The starting design is a 117-residue nanobody modelled against HDL376Cp from Saccharomycetales. Its CDR2 and CDR3 loops lie mainly against target helices, while its framework holds a stretch near the target's C-terminus. Every structure and outcome here is computed, and none is measured.

Target: MSSIKKQLQAINKISLTPKSQIIVNNANVASLKLTFQYDNFDGHMGARKFWHNYLPTLQFYNPRLPIEVTRIVNKDKNKRIPCTLNILGHDGRIAHEVDMRNKRDDEIMEELLTVLDHKPVPKDEIIQHKVKQ

Starting design: QVQLQESGGGLVQAGGSLRLSCAASGSLSSMDLLGWYRQAPGKQRELVAVILGGEIDYADSVKGRFTISRDNAKNTVYLQMDSLRPEDTAVYYCNAFRYGPPIANYWGQGTQVTVSS

Co-folded model of the target and the binder:
């Protein structure tokens, strides 16, 4: 195990993606579901990058929001696998669907912010550890 | 999922002691980090003490006065606070964190500690 200081720096990286520093409204949003394939072809690179770059901070500030990621093995470039981000309501229905195919991760995040019921994390509740050396 | 409940806060005179407890409803064994934070009015929430693996660390402002510990049998984390000062006045929050996947970062509702001069 690395020193505690290295671990706190890793938490800072998880907590500090600005567009993901939001609080999802649990009254209106029951869960998020991502579906995309393992390999990046057919426009899936953005979904994988979104999962990697934006979801960690989102989960950090919304620990009770279920986020399900389903990745599908597909080696057939002629077969089309879903590449979607679904927002589910408490009624079990898809309230919104974001098509992630052929989009950059930042575009996916921007589209999510336009449809997701949320508010910003208050500035004084942003977690940033003071780590020296 | 884990629910955290702090207790043991209150009013104490400077130089006094308090022991905070954080009882967990779920297993803490899956968590990577257990810690205490505090937030004074108008200030940012700050780390006070942390257990990560077998290692413990403290904010410089509390070293030598505060001690974090855990009781695995009771599924509880403690903060022993000695030689309390007025600047220790804050709401104290218990935190449990897991790197993932999935990432989990749970907070208690907080317990008020007030230190009078």
């Amino acid at each position: 195990m690395s020193s505690i200081k290295k671990q706190l720096q890793a938490i800072n990286k998880i907590s500090l993606t600005p567009k993901s520093q939001i609080i999802v409204n649990n009254a209106n949003v029951a869960s998020l579901k991502l579906t995309f394939q393992y390999d990046n072809f057919d426009g899936h690179m953005g979904a994988r990058k979104f999962w990697h770059n934006y979801l960690p901070t989102l989960q950090f500030y919304n620990p009770r929001l279920p986020i399900e990621v389903t990745r599908i093995v597909n080696k057939d470039k002629n077969k089309r696998i879903p590449c979607t981000l679904n927002i589910l309501g408490h009624d079990g229905r898809i309230a919104h669907e974001v098509d992630m195919r052929n989009k950059r991760d930042d575009e996916i995040m921007e589209e999510l912010l336009t449809v997701l019921d949320h508010k910003p994390v208050p500035k004084d509740e942003i977690i940033q550890h003071k780590v020296k050396q | 999922q884990v629910q955290l409940q702090e207790s043991g806060g209150g009013l104490v005179q400077a130089g006094g002691s308090l022991r905070l407890s954080c009882a967990a409803s779920g297993s803490l064994s899956s968590m990577d980090l257990l810690g205490w934070y505090r937030q004074a009015p108008g200030k940012q929430r700050e780390l006070v003490a942390v257990i990560l693996g077998g290692e413990i660390d403290y904010a410089d402002s509390v070293k030598g006065r505060f001690t974090i510990s855990r009781d695995n049998a009771k599924n509880t984390v403690y903060l022993q606070m000695d030689s309390l000062r007025p600047e220790d006045t804050a709401v104290y929050y218990c935190n449990a964190f897991r790197y993932g996947p999935p990432i989990a970062n749970y907070w208690g509702q907080g317990t008020q500690v007030t230190v009078s001069s």

Numbering runs sequentially along each chain, without an antibody scheme. In CDR2, Leu52, Glu55 and Asp57 gather around target Ile4. In CDR3, Phe97, Tyr99, Ile103, Asn105 and Tyr106 cover a largely nonpolar surface that includes target Ile11, Ile14, Phe60 and Pro63. The framework makes hydrogen bonds to target Arg64, Asp124, Ile126 and His129.

## Glycine at 99

Does glycine in place of Tyr99 in CDR3 enhance predicted affinity over the starting design? Yes, it does, and this variant becomes the best design so far.

The tyrosine hydrogen-bonds to the backbone of target Gln7 and rests against Ile11 and Ile14, whereas glycine makes no lasting contact. Elsewhere, binder Leu33 gains target Gln7, binder Val50 gains target Ile4, and binder Leu52 trades target Gln7 for Ser3. Removing the ring may let the neighbouring loops settle closer.

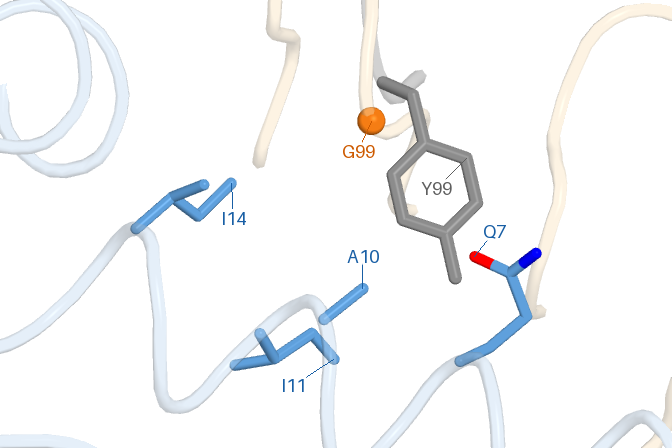
Glycine (orange) in place of binder Tyr99 (gray), with target Gln7, Ala10, Ile11 and Ile14 (blue). These views use one predicted model apiece and draw its polar contacts as dashes; the description keeps to bonds found in a majority of the models.

## Arginine at 102

Is arginine in place of Pro102 a help, a hindrance or neither for binding? A major hindrance, the prediction says.

This CDR3 proline has no stable contact with the target, yet the variant cannot be placed reliably. Contacts do not explain this; proline's rigidity may help position neighbouring Ile103.

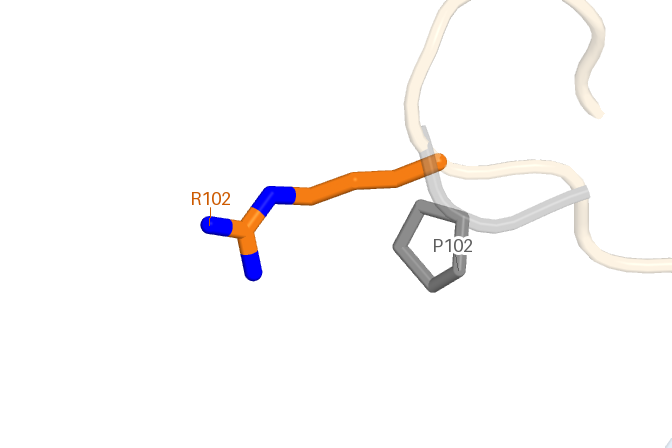
Arginine in place of binder Pro102, overlaid on the earlier pose, with no target residue near enough to draw.

## Arginine at 100

Does arginine in place of Gly100 weaken the modelled interaction? Yes, it weakens it greatly.

Gly100 also makes no persistent contact, and the variant has no dependable binding position. CDR3 may need glycine's flexibility or small size here.

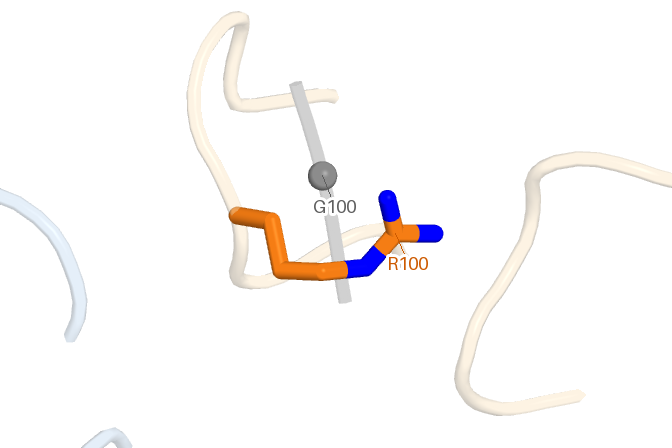
Arginine in place of binder Gly100, with no target residue near enough to draw.

## Serine at 105

With serine in place of Asn105, is the binder predicted to hold the target any differently? Yes, it loses much of its hold.

In the best design so far, this CDR3 asparagine lies against target Phe60. Serine is shorter and may fail to reach the ring, though the variant's placement is too uncertain to tell.

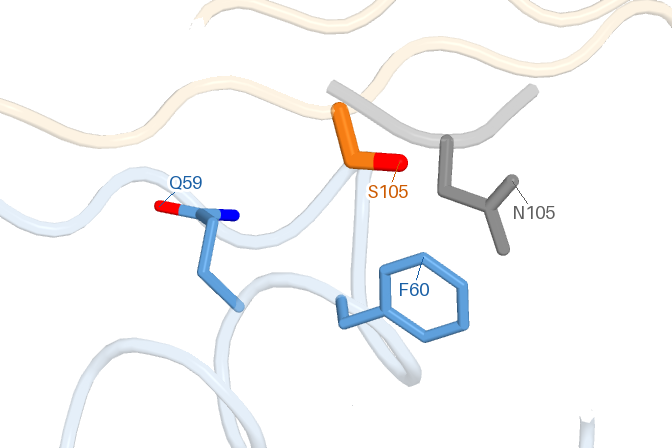
Serine in place of binder Asn105, with target Gln59 and Phe60.

## Arginine at 33

Does arginine in place of Leu33 disrupt the predicted association? Yes, severely.

This CDR1 leucine touches target Ile4 and Gln7, and no convincing complex emerges with arginine. A long, charged side chain probably fits poorly against this partly nonpolar helix face.

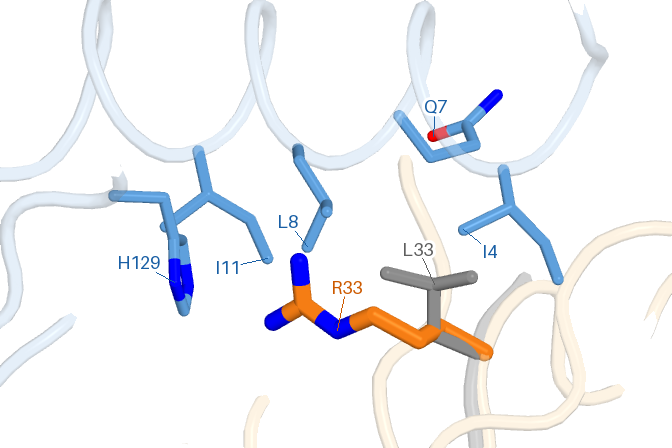
Arginine in place of binder Leu33, overlaid on the earlier pose, with target Ile4, Gln7, Leu8, Ile11 and His129.

## Serine at 106

Is any binding penalty expected from serine in place of Tyr106? Yes, a heavy one.

This CDR3 tyrosine leans on target Pro63 and Arg64, both good partners for a flat aromatic ring. Serine offers little comparable surface, which may be why the variant finds no clear position.

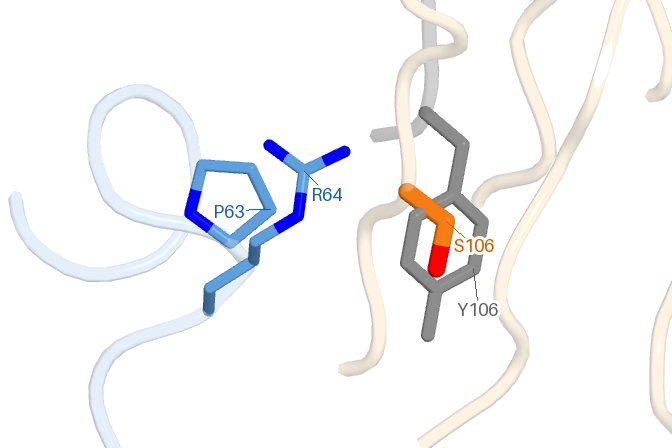
Serine in place of binder Tyr106, with target Pro63 and Arg64.

## Glutamate at 106

Does glutamate in place of Tyr106 enhance predicted affinity over the best design so far? No, it is sharply diminished.

Glutamate could in principle pair with target Arg64, but no trustworthy arrangement appears. Opposite charge seems a poor replacement for the ring's contact with target Pro63 and Arg64.

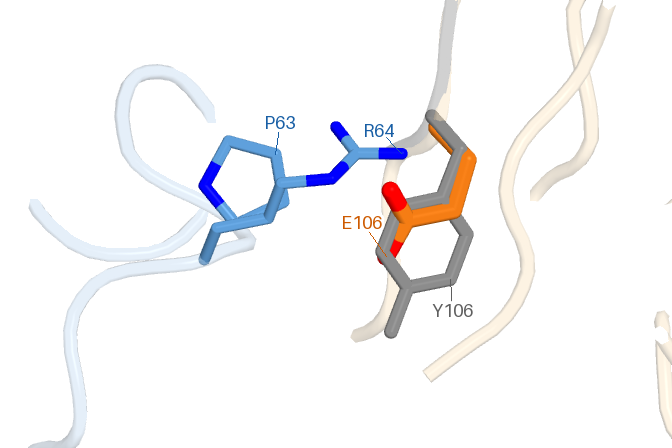
Glutamate in place of binder Tyr106, overlaid on the earlier pose, with target Pro63 and Arg64.

## Histidine at 105

What is the verdict on histidine in place of Asn105: help, hindrance or neither? A large hindrance to predicted binding.

Asparagine sits against target Phe60, while histidine leaves the docking unresolved. Since both smaller serine and larger histidine fare badly, the site may need asparagine's particular size and amide group.

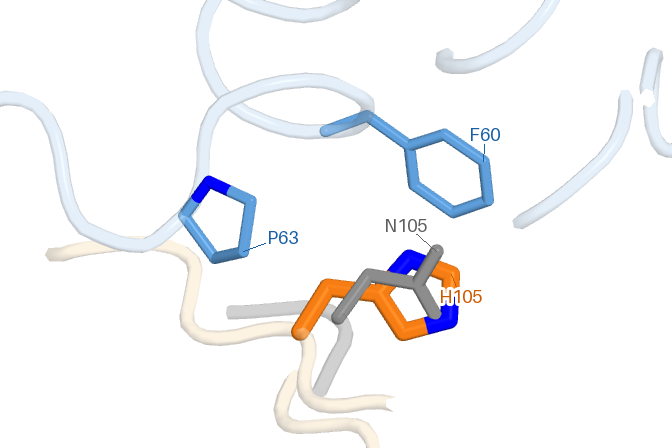
Histidine in place of binder Asn105, overlaid on the earlier pose, with target Phe60 and Pro63.

## Glutamine at 55

Does glutamine in place of Glu55 weaken the computed interaction? Yes, by a wide margin.

This CDR2 glutamate nestles against target Ser2, Ser3 and Ile4, hydrogen-bonding to Ser2 and the Ser3 backbone. Glutamine has nearly the same shape but yields no reliable complex. The charge probably matters, since the exposed backbone NH groups at the start of a helix favor a carboxylate.

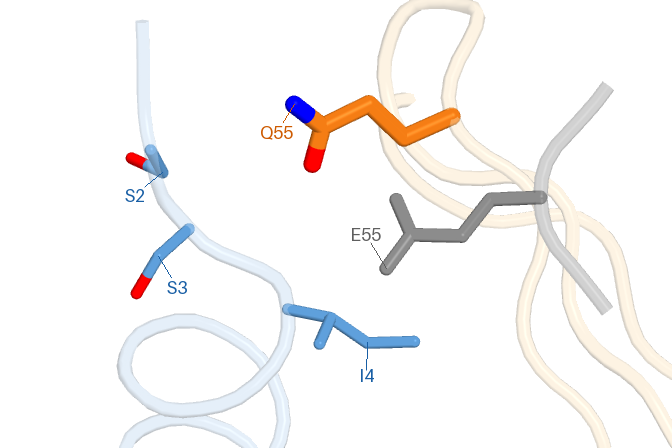
Glutamine in place of binder Glu55, with target Ser2, Ser3 and Ile4.

## Histidine at 106

With histidine in place of Tyr106, does the binder's modelled hold change? Yes, it becomes far weaker.

Tyrosine's contact with target Pro63 and Arg64 gives way to an uncertain placement. Even a smaller, more polar ring falls short, suggesting that tyrosine's broad surface is what counts.

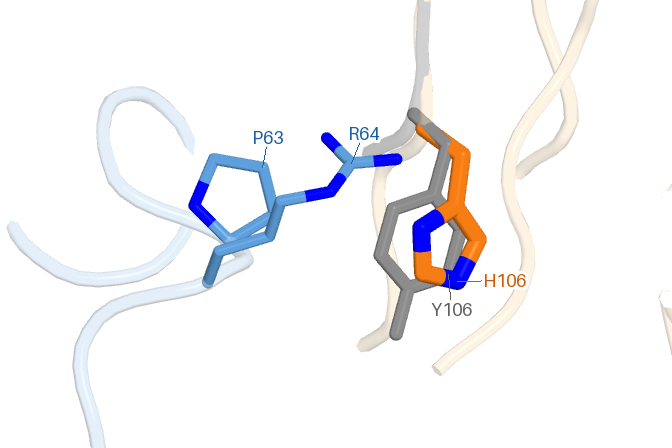
Histidine in place of binder Tyr106, overlaid on the earlier pose, with target Pro63 and Arg64.

## Threonine at 56

Does threonine in place of Ile56 disrupt association? No, association is predicted to improve, and Thr56 joins Gly99 in the best design so far.

Either residue only grazes target Ile4, so the contacts do not account for the gain. Threonine keeps the branched shape while adding polarity, which may suit this edge of CDR2.

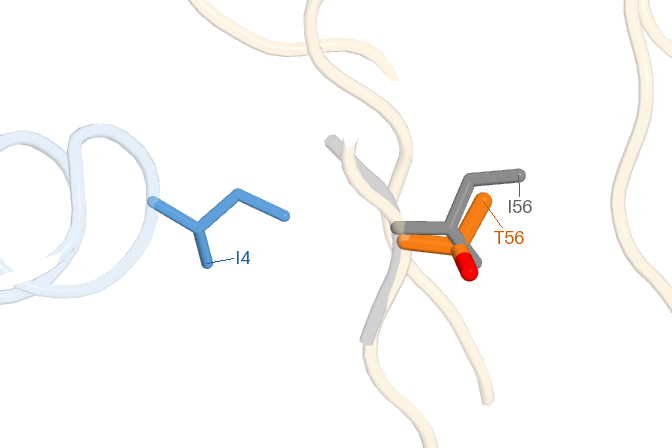
Threonine in place of binder Ile56, with target Ile4.

## Proline at 57

Is there any predicted binding penalty from proline in place of Asp57? Yes, a steep one.

Aspartate touches target Ile4, whereas proline meets target Leu8, with the binder sitting differently. Proline restricts the backbone and removes its NH group, so it may reshape CDR2.

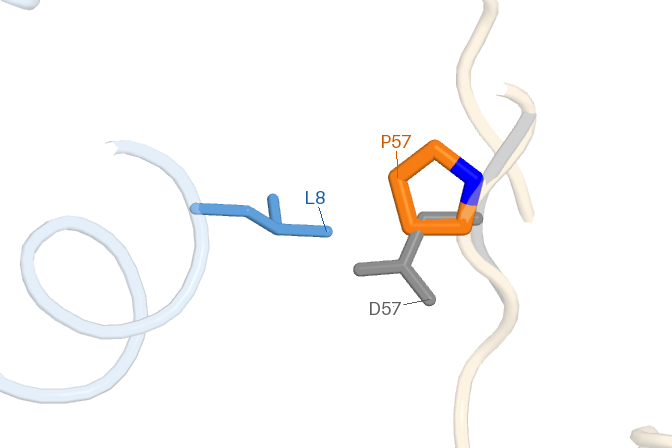
Proline in place of binder Asp57, with the old binder overlaid on the new pose and target Leu8 drawn.

## Proline at 33

Does the variant with proline in place of Leu33 show enhanced affinity? No, its predicted affinity is much diminished.

Leu33 now rests on target Gln7, and the proline variant has no well-defined fit. Proline may distort CDR1, and like arginine it lacks leucine's branched nonpolar tip.

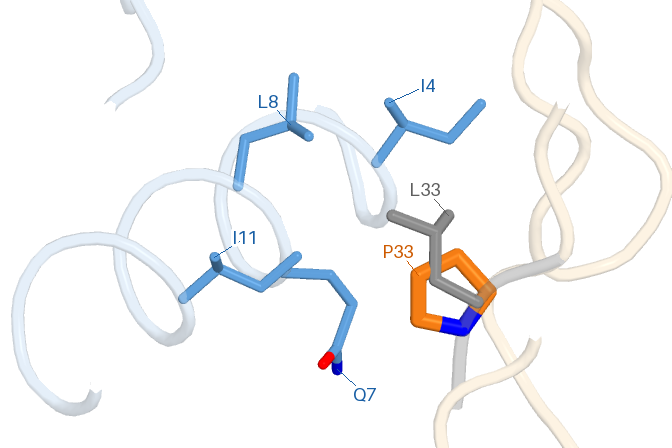
Proline in place of binder Leu33, overlaid on the earlier pose, with target Ile4, Gln7, Leu8 and Ile11.

## Threonine at 97

Does threonine in place of Phe97 help binding, hinder it or do neither? It is predicted to hinder it badly.

This CDR3 ring spans target Ile11, Ile14 and Phe60, a hydrophobic patch formed by two helices. Small, polar threonine probably cannot cover it, and the variant's position is left in doubt.

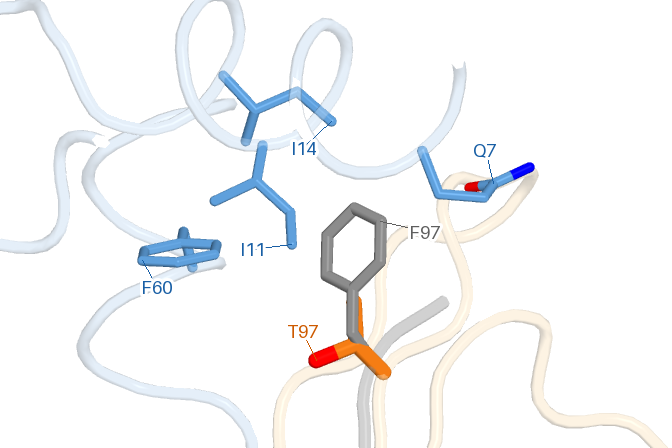
Threonine in place of binder Phe97, overlaid on the earlier pose, with target Gln7, Ile11, Ile14 and Phe60.

## Leucine at 103

Does leucine in place of Ile103 weaken the predicted interaction? Yes, drastically.

This CDR3 isoleucine fits among target Ile14, Pro56, Gln59 and Phe60, of which leucine keeps only Gln59. The binder shifts: its Gln1 no longer rests against target Arg64, and its Arg45 loses both packing and a salt bridge with target Glu125. The two side chains are isomers, so the position of the branch appears decisive.

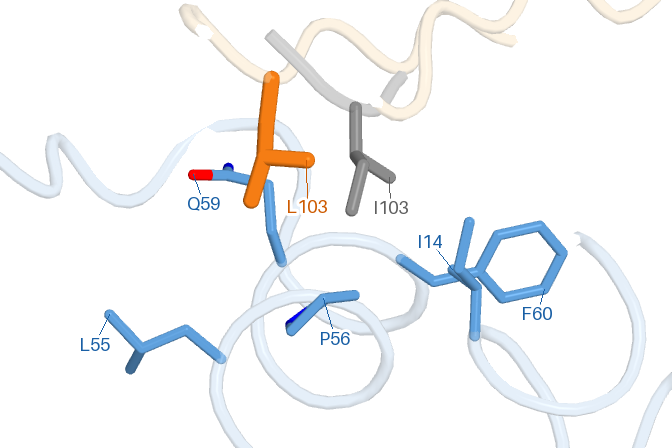
Leucine in place of binder Ile103, with target Ile14, Leu55, Pro56, Gln59 and Phe60.

## Isoleucine at 99

With isoleucine in place of Gly99, does the binder hold on any differently? Yes, it is expected to hold far less well.

Glycine just brushes target Ile14. Isoleucine might seem a natural partner there, but it gives no credible complex. Glycine outperforms tyrosine too, suggesting that space or backbone freedom matters more than added hydrophobic surface.

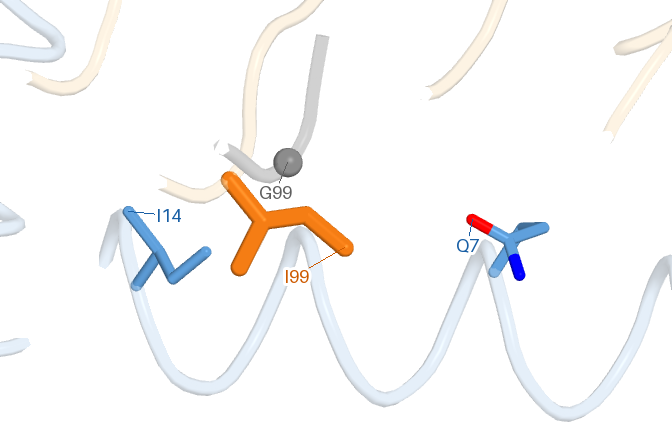
Isoleucine in place of binder Gly99, with target Gln7 and Ile14.

## Arginine at 33, alongside Thr56

Does arginine in place of Leu33 disrupt association now that the binder carries Thr56? Yes, the modelled association is again severely disrupted.

Leucine contacts target Gln7, while the arginine variant still cannot be docked with confidence. The CDR2 substitution apparently does nothing to accommodate its length or charge.

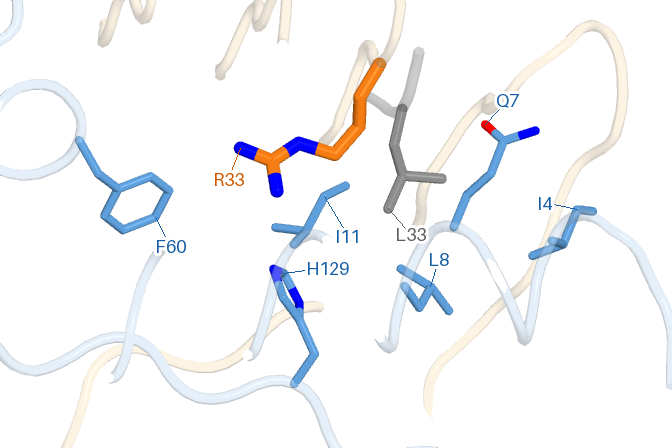
Arginine in place of binder Leu33, with target Ile4, Gln7, Leu8, Ile11, Phe60 and His129.

## Threonine at 32

Is there any binding penalty from threonine in place of Asp32? None is predicted, and no bonus either, so Asp32 stays.

This CDR1 aspartate lies against target Gln7. Threonine hydrogen-bonds to that residue instead, and binder Leu52 regains contact with it. The new bond may merely replace one made with water.

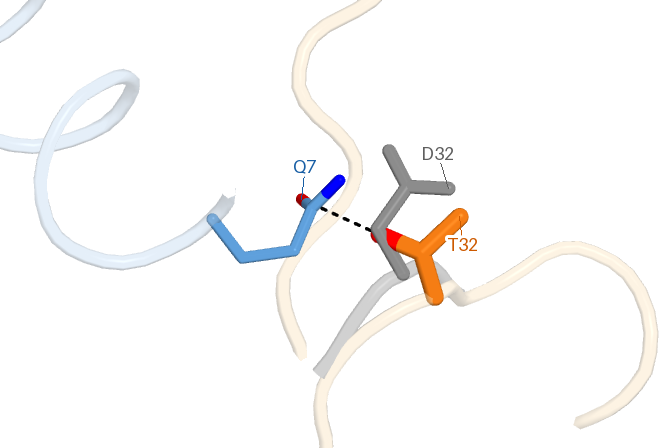
Threonine in place of binder Asp32, with target Gln7.

## What the target wants

The best design overall has glycine in place of Tyr99 and threonine in place of Ile56, and is predicted to bind far better than the start, with a confidently modelled interface.

Final design: QVQLQESGGGLVQAGGSLRLSCAASGSLSSMDLLGWYRQAPGKQRELVAVILGGETDYADSVKGRFTISRDNAKNTVYLQMDSLRPEDTAVYYCNAFRGGPPIANYWGQGTQVTVSS

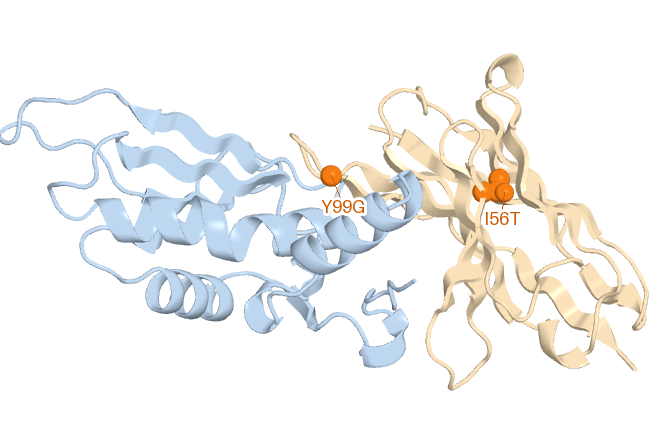
The final complex, with the target pale blue, the binder pale orange and the changed positions, Thr56 and Gly99, as orange spheres.

The predictions favor closely fitted hydrophobic side chains in CDR3: aromatic Phe97 over target Ile11, Ile14 and Phe60, beta-branched Ile103 beside target Pro56 and Phe60, and broad Tyr106 against target Pro63 and Arg64. Around these, they favor the amide of Asn105 at target Phe60, nonpolar Leu33 at target Gln7, and negatively charged Glu55 at target Ser2 and Ser3. Framework residues Tyr37, Gln39, Gln44 and Arg45 hold the target's Asp124 to His129 stretch, though no variant tests them.

Binder positions with little contact matter too, with glycine preferred at 99 and 100, proline at 102 and threonine at 56. The predictions argue against bulk at 99, arginine at 33, 100 or 102, proline at 33 or 57, and smaller replacements for the aromatic rings at 97 and 106. They also disfavor glutamine at 55 and leucine at 103, however conservative those substitutions look.